Nanobody design against a Roseobacter DUF4123 protein

The target was a DUF4123 domain-containing protein from Roseobacter, and the sequence used may cover only one domain of it.

Target sequence: MSNDLASLFPHDPVKAQRDDRLRTLLFDLPDTADGDPIRSYLLLDAAAAPEIATYALAFPEPASCLFDGDAYEDLADVAPWVIQIDPFGDALDWYLDRGWGQNWGVFVQTALPLARLKTRLKSHLYVSSEDQGKMFFKFYRPRTLRDYLHAFEPEQLSNFFFKLEAYVVEGADVNEAMKFSCDTEGSLLRETLNLRPDA

Starting nanobody (VHH): QVQLQESGGGLVQAGGSLRLSCAASRSVSRYFDVNWYRQPPGMQRELVATINLFGDTNYADSVKGRFTISRDRARNTVYLQMNSLKPEDTGVYYCNAEDYDFRSDTIDSYWGQGTQVTVSS

The two are predicted to dock like this:
């Protein structure tokens, strides 16, 4: 547990209300249709801030870099990292204090355990376009998700969301979150969620 | 700043084998794609084989099952093993590396000078 009482102290009631609503969005989740519990994971772009790679393994929460082997040795400080977050864990507190609204990363909601989620997410880093070209897709960046998911064809979206229930990202305004999911027809579903009732 | 040097080309009879090497001045693990292209006489340069950041490989249909791309990080080298060579495989073979800068989102492309492969009947 963290000894940093200042990060848990509600001396900013606006931020505290925003954080509380975001925690509800991330952790008050139904089971899948098969009855499996859904978890939230934090997916971070280490290229966005130097502290991300420094702290990704500093918390008790399980975490992994999406690159491994020689790619990890060469690129870990600019790679995507995934952390299994807890509602009362230090990793989430750190992110809410430092990263929300800073284009650091996205949340992924899934019933998959960390090891299987890592394998699934790695498969999305190289994607094929309809023109048969391969491209590197940085789905772990909030702006990239907001700007590019609508351009995917239904089959591409169905594949992207296979075994993944939703992505939750910061909006253009820190008081909003956006939730992306895919229906059974391959259509993108998006919701904008107000993190402050009076805003 | 990345320098690539191809070697291993030459004259070989149909049905024979050659192994091309692409030696890099920096670790080959930092490149997103390392590619072999070839340019047959009087024709456009065409992609032959690729190996990506994670070690996944892909091949042109004309060489599948006969060519194998691989890399050796200790020797800082990417290889193209070419078996069951045909006269149609004749051309200049080029090594290409595409280096993606995660901070700037730019791609820098580097090319070797090429090595000649000639497959005689």
């Amino acid at each position: 547990m963290s000894n940093d009482l200042a990060s848990l102290f509600p001396h900013d009631p606006v931020k505290a209300q925003r954080d509380d609503r975001l925690r509800t969005l991330l952790f008050d989740l139904p089971d899948t249709a098969d009855g499996d519990p859904i978890r939230s994971y934090l997916l971070l772009d280490a290229a966005a801030a130097p502290e991300i790679a420094t702290y990704a393994l500093a918390f008790p929460e399980p975490a992994s870099c999406l690159f491994d082997g020689d790619a990890y040795e060469d690129l870990a400080d600019v790679a995507p990292w995934v952390i299994q977050i807890d509602p009362f864990g230090d990793a989430l507190d750190w992110y809410l204090d430092r990263g929300w609204g800073q284009n650091w990363g996205v949340f992924v909601q899934t019933a998959l355990p960390l090891a299987r989620l890592k394998t699934r997410l790695k498969s999305h880093l190289y994607v094929s376009s309809e023109d048969q070209g391969k491209m590197f897709f940085k789905f772990y960046r909030p702006r990239t998700l907001r700007d590019y998911l609508h351009a995917f064809e239904p089959e591409q979206l169905s594949n992207f969301f296979f075994k993944l229930e939703a992505y939750v990202v910061e909006g253009a305004d820190v008081n909003e979150a956006m939730k992306f999911s895919c229906d059974t027809e391959g259509s993108l579903l998006r919701e904008t969620l107000n993190l402050r009732p009076d805003a | 700043q990345v320098q690539l040097q191809e070697s291993g080309g030459g004259l070989v009879q149909a049905g024979g084998s050659l192994r091309l090497s692409c030696a890099a001045s920096r670790s080959v693990s930092r490149y997103f794609d390392v590619n072999w292209y070839r340019q047959p006489p009087g024709m456009q340069r065409e992609l032959v084989a690729t190996i990506n950041l994670f070690g996944d490989t892909n091949y042109a249909d004309s060489v599948k099952g006969r060519f194998t791309i691989s890399r050796d990080r200790a020797r800082n080298t990417v290889y193209l093993q070419m078996n069951s060579l045909k006269p149609e495989d004749t051309g200049v073979y080029y090594c290409n590396a595409e280096d993606y800068d995660f901070r700037s989102d730019t791609i820098d492309s580097y090319w070797g000078q090429g090595t000649q492969v000639t497959v005689s009947s």

The site spanned helices, strands and loops. It combined the target's hydrophobic Phe67, Ala71, Leu75, Val78, Leu125, Tyr126 and Phe136 with acidic Asp70, Asp74 and Asp77 and basic Lys122, Lys138 and Arg141. Numbering is sequential along each chain and follows no antibody scheme. All structures and rankings here were computed, and no binding was measured.

1. S29Y ranked lower than the starting design. The binder's Ser29, in CDR1, had only grazed the target's Asp74, and with tyrosine there the nanobody could not be placed reliably. A large ring may have been hard to fit beside this acidic edge. Ser29 stayed.

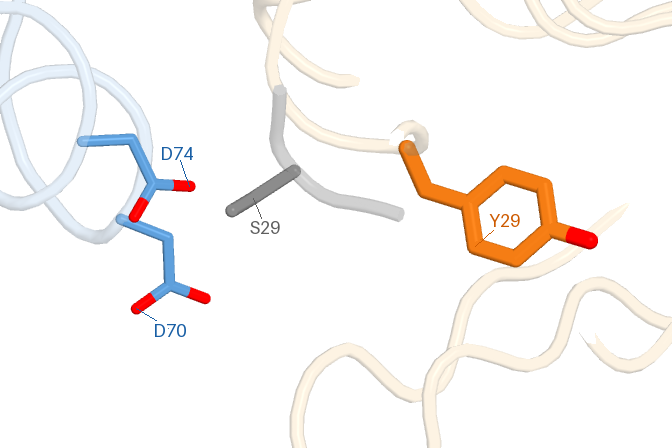
Close-up of S29Y laid onto the earlier pose near the target's Asp70 and Asp74, with the old side chain gray, the new one orange and target residues blue. Here and below, any dashes link polar atoms that lie close in one sampled model; the text goes by what most predictions agree on, which may be fewer bonds.

2. Y100M ranked higher and became the best design so far. In CDR3, Tyr100 had just brushed the target's Lys138, whereas methionine packed against the target's Phe136. Its flexible, nonpolar chain probably settled against that ring more easily. The gain came despite the loss of a salt bridge between the binder's Arg103 and the target's Asp77.

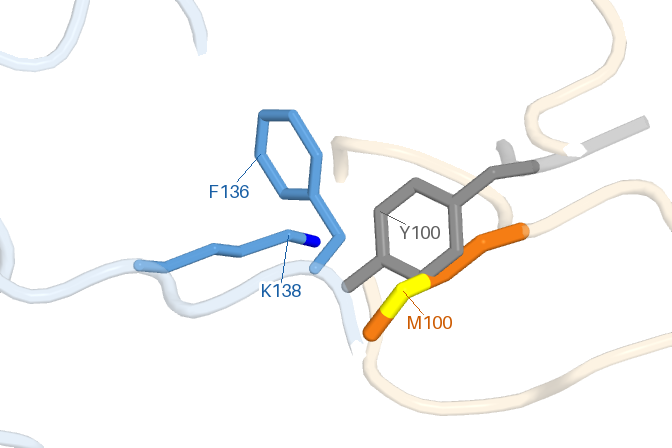
Close-up of Y100M with the target's Phe136 and Lys138.

3. With N52V, the design ranked lower than the best so far. Asparagine and valine at this CDR2 position both lay against the target's Tyr126, so the contacts did not explain the drop. Asn52 was retained.

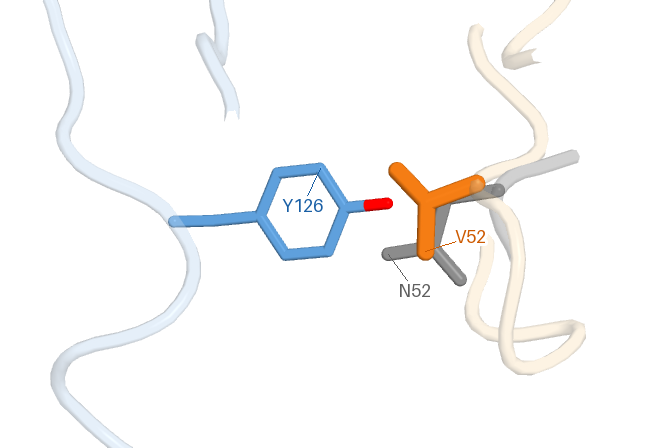
Close-up of N52V with the target's Tyr126.

4. F102Q ranked lower and was dropped. The binder's Phe102, in CDR3, had nestled among the target's Phe67, Leu75, Val78 and Phe136. Glutamine kept the backbone hydrogen bond to the target's Arg141 but lost all of that packing, suggesting that a polar amide was a poor substitute for a ring in such hydrophobic surroundings.

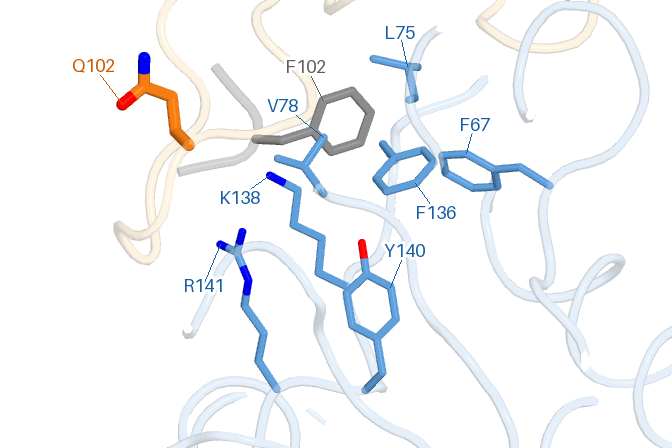
Close-up of F102Q with the target's Phe67, Leu75, Val78, Phe136, Lys138, Tyr140 and Arg141.

5. The pair L53F and R103Y ranked far lower and was discarded. Leu53 in CDR2 had packed against the target's Phe67 and Leu75, with a backbone hydrogen bond to Tyr126. Arg103 in CDR3 had only skimmed the target's Ala47, Asp77, Val78 and Arg141. The variant had no trustworthy pose. Either new ring might have crowded the interface, but their effects could not be separated.

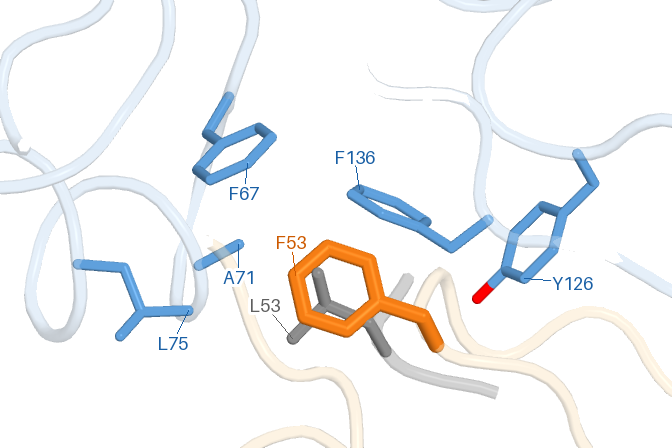
Close-up of L53F with the target's Phe67, Ala71, Leu75, Tyr126 and Phe136.

6. M100F ranked lower, leaving methionine in place. Both side chains packed against the target's Phe136, so reaching that residue was not sufficient. Methionine had now outranked both tyrosine and phenylalanine, which suggested that this CDR3 position suited a pliable chain better than a rigid ring.

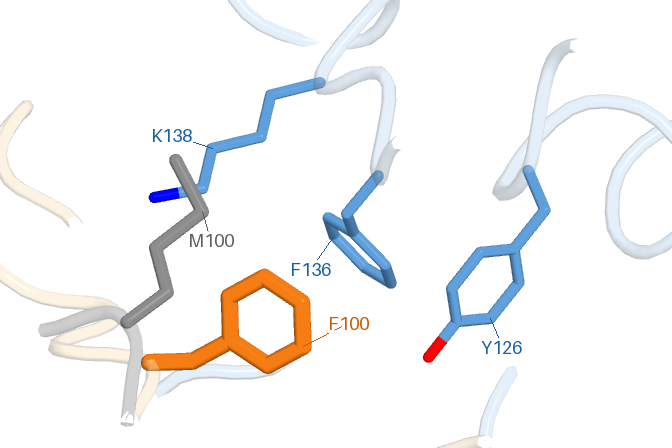
Close-up of M100F with the target's Tyr126, Phe136 and Lys138.

7. Together, F32L and F54R ranked far lower, and the best design so far stood. Phe32 in CDR1 had made no consistent target contact, while Phe54 in CDR2 had covered the target's Phe67, Ala71, Leu125, Tyr126 and Phe136. No dependable pose emerged. Placing a charged arginine on that nonpolar patch was a plausible cause, though this variant alone could not establish it.

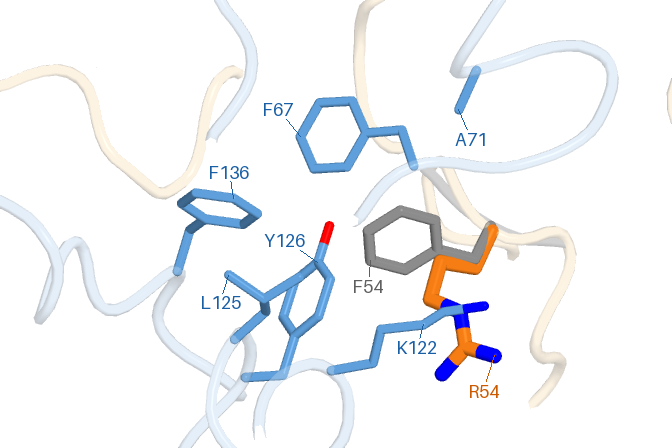
Close-up of F54R laid onto the earlier pose, with the target's Phe67, Ala71, Lys122, Leu125, Tyr126 and Phe136.

8. R103D with S104Q ranked far lower and was not kept. In CDR3, Arg103 had sat loosely by the target's Asp77 and its neighbours, and Ser104 had formed a backbone hydrogen bond to the target's Lys138. The variant's placement was too uncertain to read contacts from. Aspartate may have been repelled by Asp77, or the longer glutamine may have disturbed the loop.

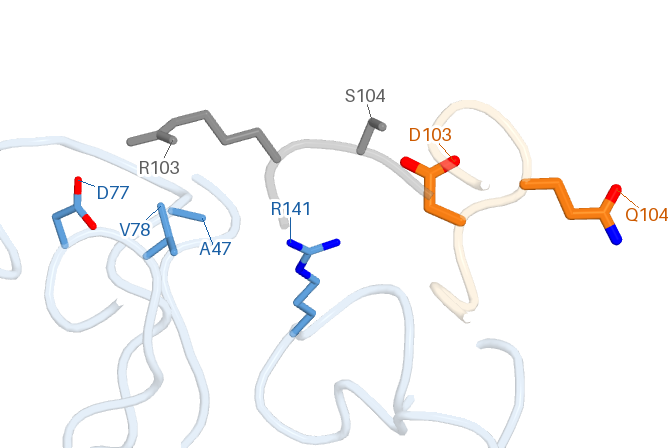
Close-up of R103D and S104Q laid onto the earlier pose, with the target's Ala47, Asp77, Val78 and Arg141.

9. The variant with F54L and E98N ranked higher, and both mutations were carried forward. Leu54 in CDR2 kept the packing on the target's Phe67, Leu125 and Tyr126 but gave up Ala71 and Phe136. Position 98 in CDR3 had no stable target contact before or after. Elsewhere in CDR3, Arg103 regained its salt bridge to the target's Asp77, Asp105 formed one to Lys138, and Phe102 traded Leu75 for Lys138, while Ser104 lost its backbone hydrogen bond. A smaller hydrophobe or the removal of a negative charge might have let the loops reseat, but neither mutation was tested alone.

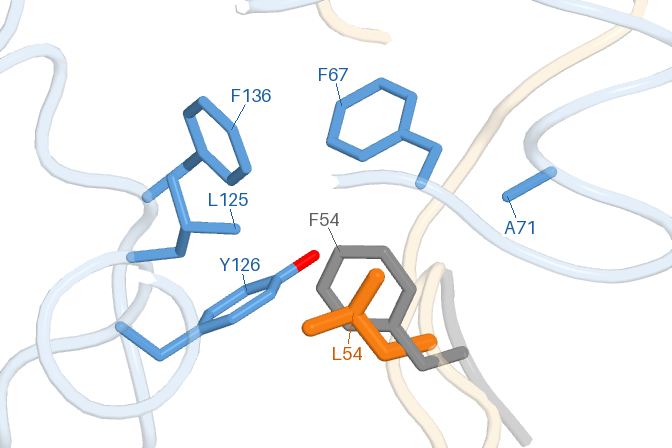
Close-up of F54L with the target's Phe67, Ala71, Leu125, Tyr126 and Phe136.

10. N35S and L53M ranked lower as a pair and were set aside. Position 35 in CDR1 stayed clear of the target. Met53 in CDR2 kept Phe67, Leu75 and the backbone hydrogen bond to Tyr126, and exchanged the target's Ala71 for Phe136. The binder's Tyr31 gained hydrogen bonds to the backbone of the target's Asp70 and Ala71, along with packing on Asp70, while Phe102 lost touch with Lys138. These mixed changes gave no clear reason for the decline.

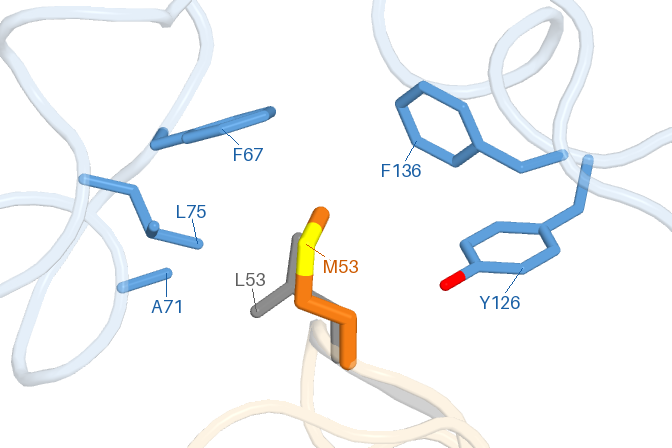
Close-up of L53M with the target's Phe67, Ala71, Leu75, Tyr126 and Phe136.

11. F32L on its own ranked far higher and became the best design so far. Where Phe32 had made no lasting contact, Leu32 packed against the target's Phe136 and formed a backbone hydrogen bond to Tyr126. Other parts of CDR1 engaged too: Ser27 hydrogen-bonded to the target's Asp74, Ser29 met Asp70, and Arg30 lay against Leu75. The binder's Asp33 gave up its hydrogen bond and packing with Tyr126. The smaller side chain apparently let the loop lie differently on the target. This also pointed to F54R as the likelier problem in variant 7, although the background had since changed.

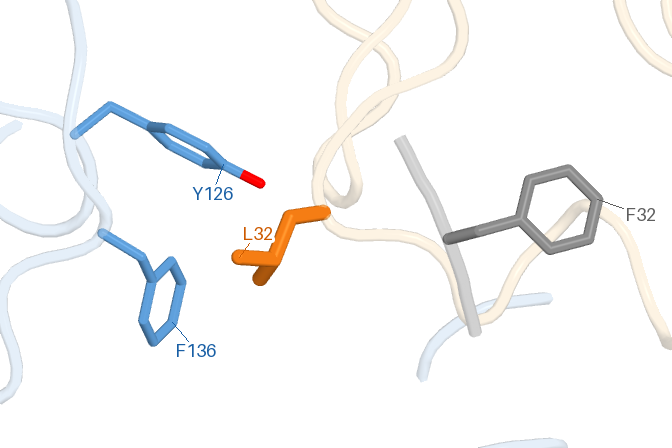
Close-up of F32L, with the old binder laid onto the new pose beside the target's Tyr126 and Phe136.

12. D105L ranked about the same and was not adopted. Asp105 in CDR3 had formed salt bridges with the target's Lys138 and Arg141, and leucine packed against those same residues. The binder's Arg103 gained contact with Ala47, while Met100 and Phe102 lost Lys138, and Phe102 lost its backbone hydrogen bond to Arg141. Packing on the long basic side chains seemed to make up for the missing charge pairs.

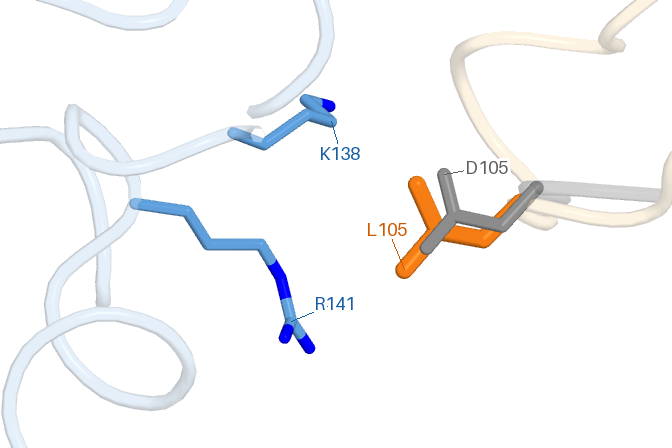
Close-up of D105L with the target's Lys138 and Arg141.

13. With F102T, the design ranked far lower, so Phe102 remained. This CDR3 ring had packed against the target's Phe67, Leu75, Val78, Phe136 and Lys138, with a backbone hydrogen bond to Arg141. Threonine held none of these, and the pose shifted. In CDR1, Ser27 and Ser29 lost their contacts, Arg30 swapped packing on the target's Asp74 for a hydrogen bond to its backbone and a salt bridge to Asp77, and Tyr31 reached Phe67. Taken with F102Q, this suggested that the large hydrophobic ring anchored the nanobody.

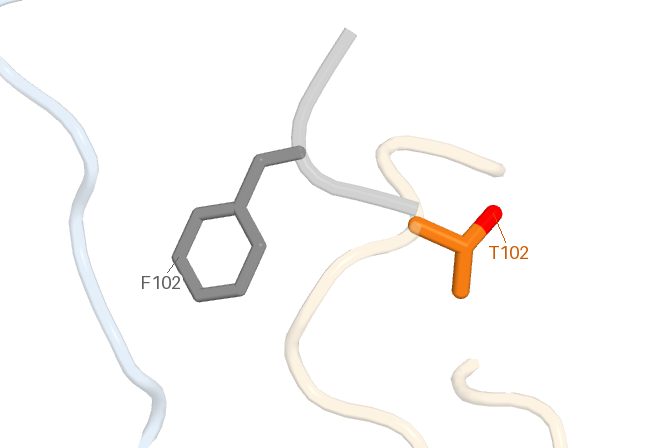
Close-up of F102T, with the old binder laid onto the new pose and no target residue near enough to draw.

14. D33S plus D108T left the ranking essentially unchanged, and neither was kept. Position 33 in CDR1 and position 108 in CDR3 had no persistent target contact in either design, which probably explained why removing both acidic side chains mattered little.

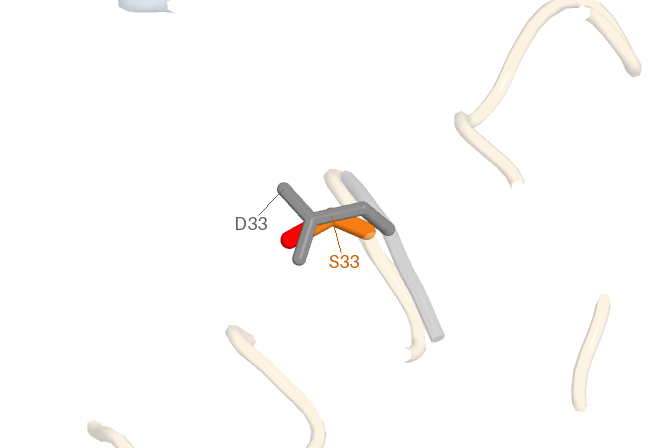
Close-up of D33S, with no target residue near enough to draw.

15. The CDR2 mutations L53I and L54S ranked far lower and were rejected. Ile53 kept the target's Phe67 and Leu75 and the backbone hydrogen bond to Tyr126, but no longer packed on Ala71 or Tyr126. Leu54 had rested on the target's Lys122, Leu125 and Tyr126, and serine lost all three. The reduced hydrophobic cover probably drove the fall, though each mutation's share was unknown.

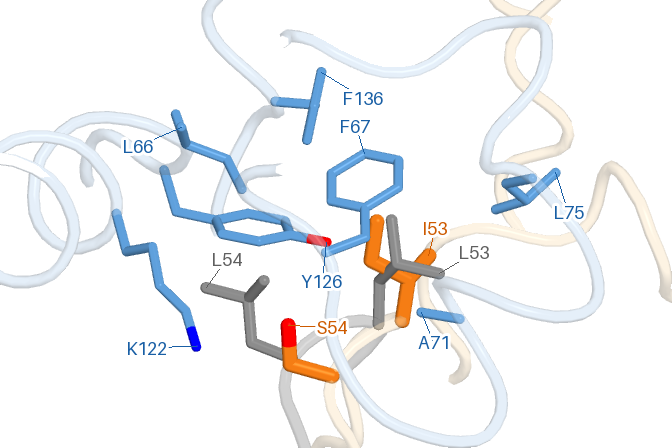
Close-up of L53I and L54S with the target's Leu66, Phe67, Ala71, Leu75, Lys122, Tyr126 and Phe136.

The best design overall was variant 11, carrying F32L, F54L, E98N and Y100M. It ranked far higher than the start, and its interface was predicted with confidence.

Final nanobody: QVQLQESGGGLVQAGGSLRLSCAASRSVSRYLDVNWYRQPPGMQRELVATINLLGDTNYADSVKGRFTISRDRARNTVYLQMNSLKPEDTGVYYCNANDMDFRSDTIDSYWGQGTQVTVSS

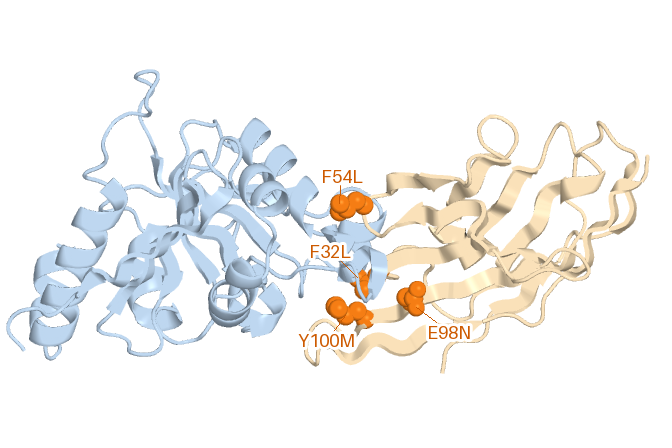
The whole final complex, with the target pale blue, the binder pale orange and side chains that differ from the start as orange spheres.

The predictions favored a hydrophobic core of well-fitted side chains. The binder's Phe102 filled the patch formed by the target's Phe67, Leu75, Val78 and Phe136. Leu53 and Leu54 covered the surface from Phe67 to Leu125 and Tyr126, with Asn52 alongside. Leucine outranked phenylalanine at 32, and both Leu32 and Leu53 made backbone hydrogen bonds to Tyr126. Methionine outranked both aromatics tried at 100, where it finally rested on the target's Lys138.

Around that core, the favored design met the target's Asp70 and Asp74 with Ser27, Ser29, Arg30 and framework Arg73, and paired Arg103 with Asp77. Position 105 accepted either aspartate or leucine against the target's Lys138 and Arg141. The predictions argued against polar replacements at 102, tyrosine at 29 and valine at 52. On the weaker evidence of paired mutations, they also discouraged replacing Leu53 or Arg103, or putting a polar or charged side chain at 54.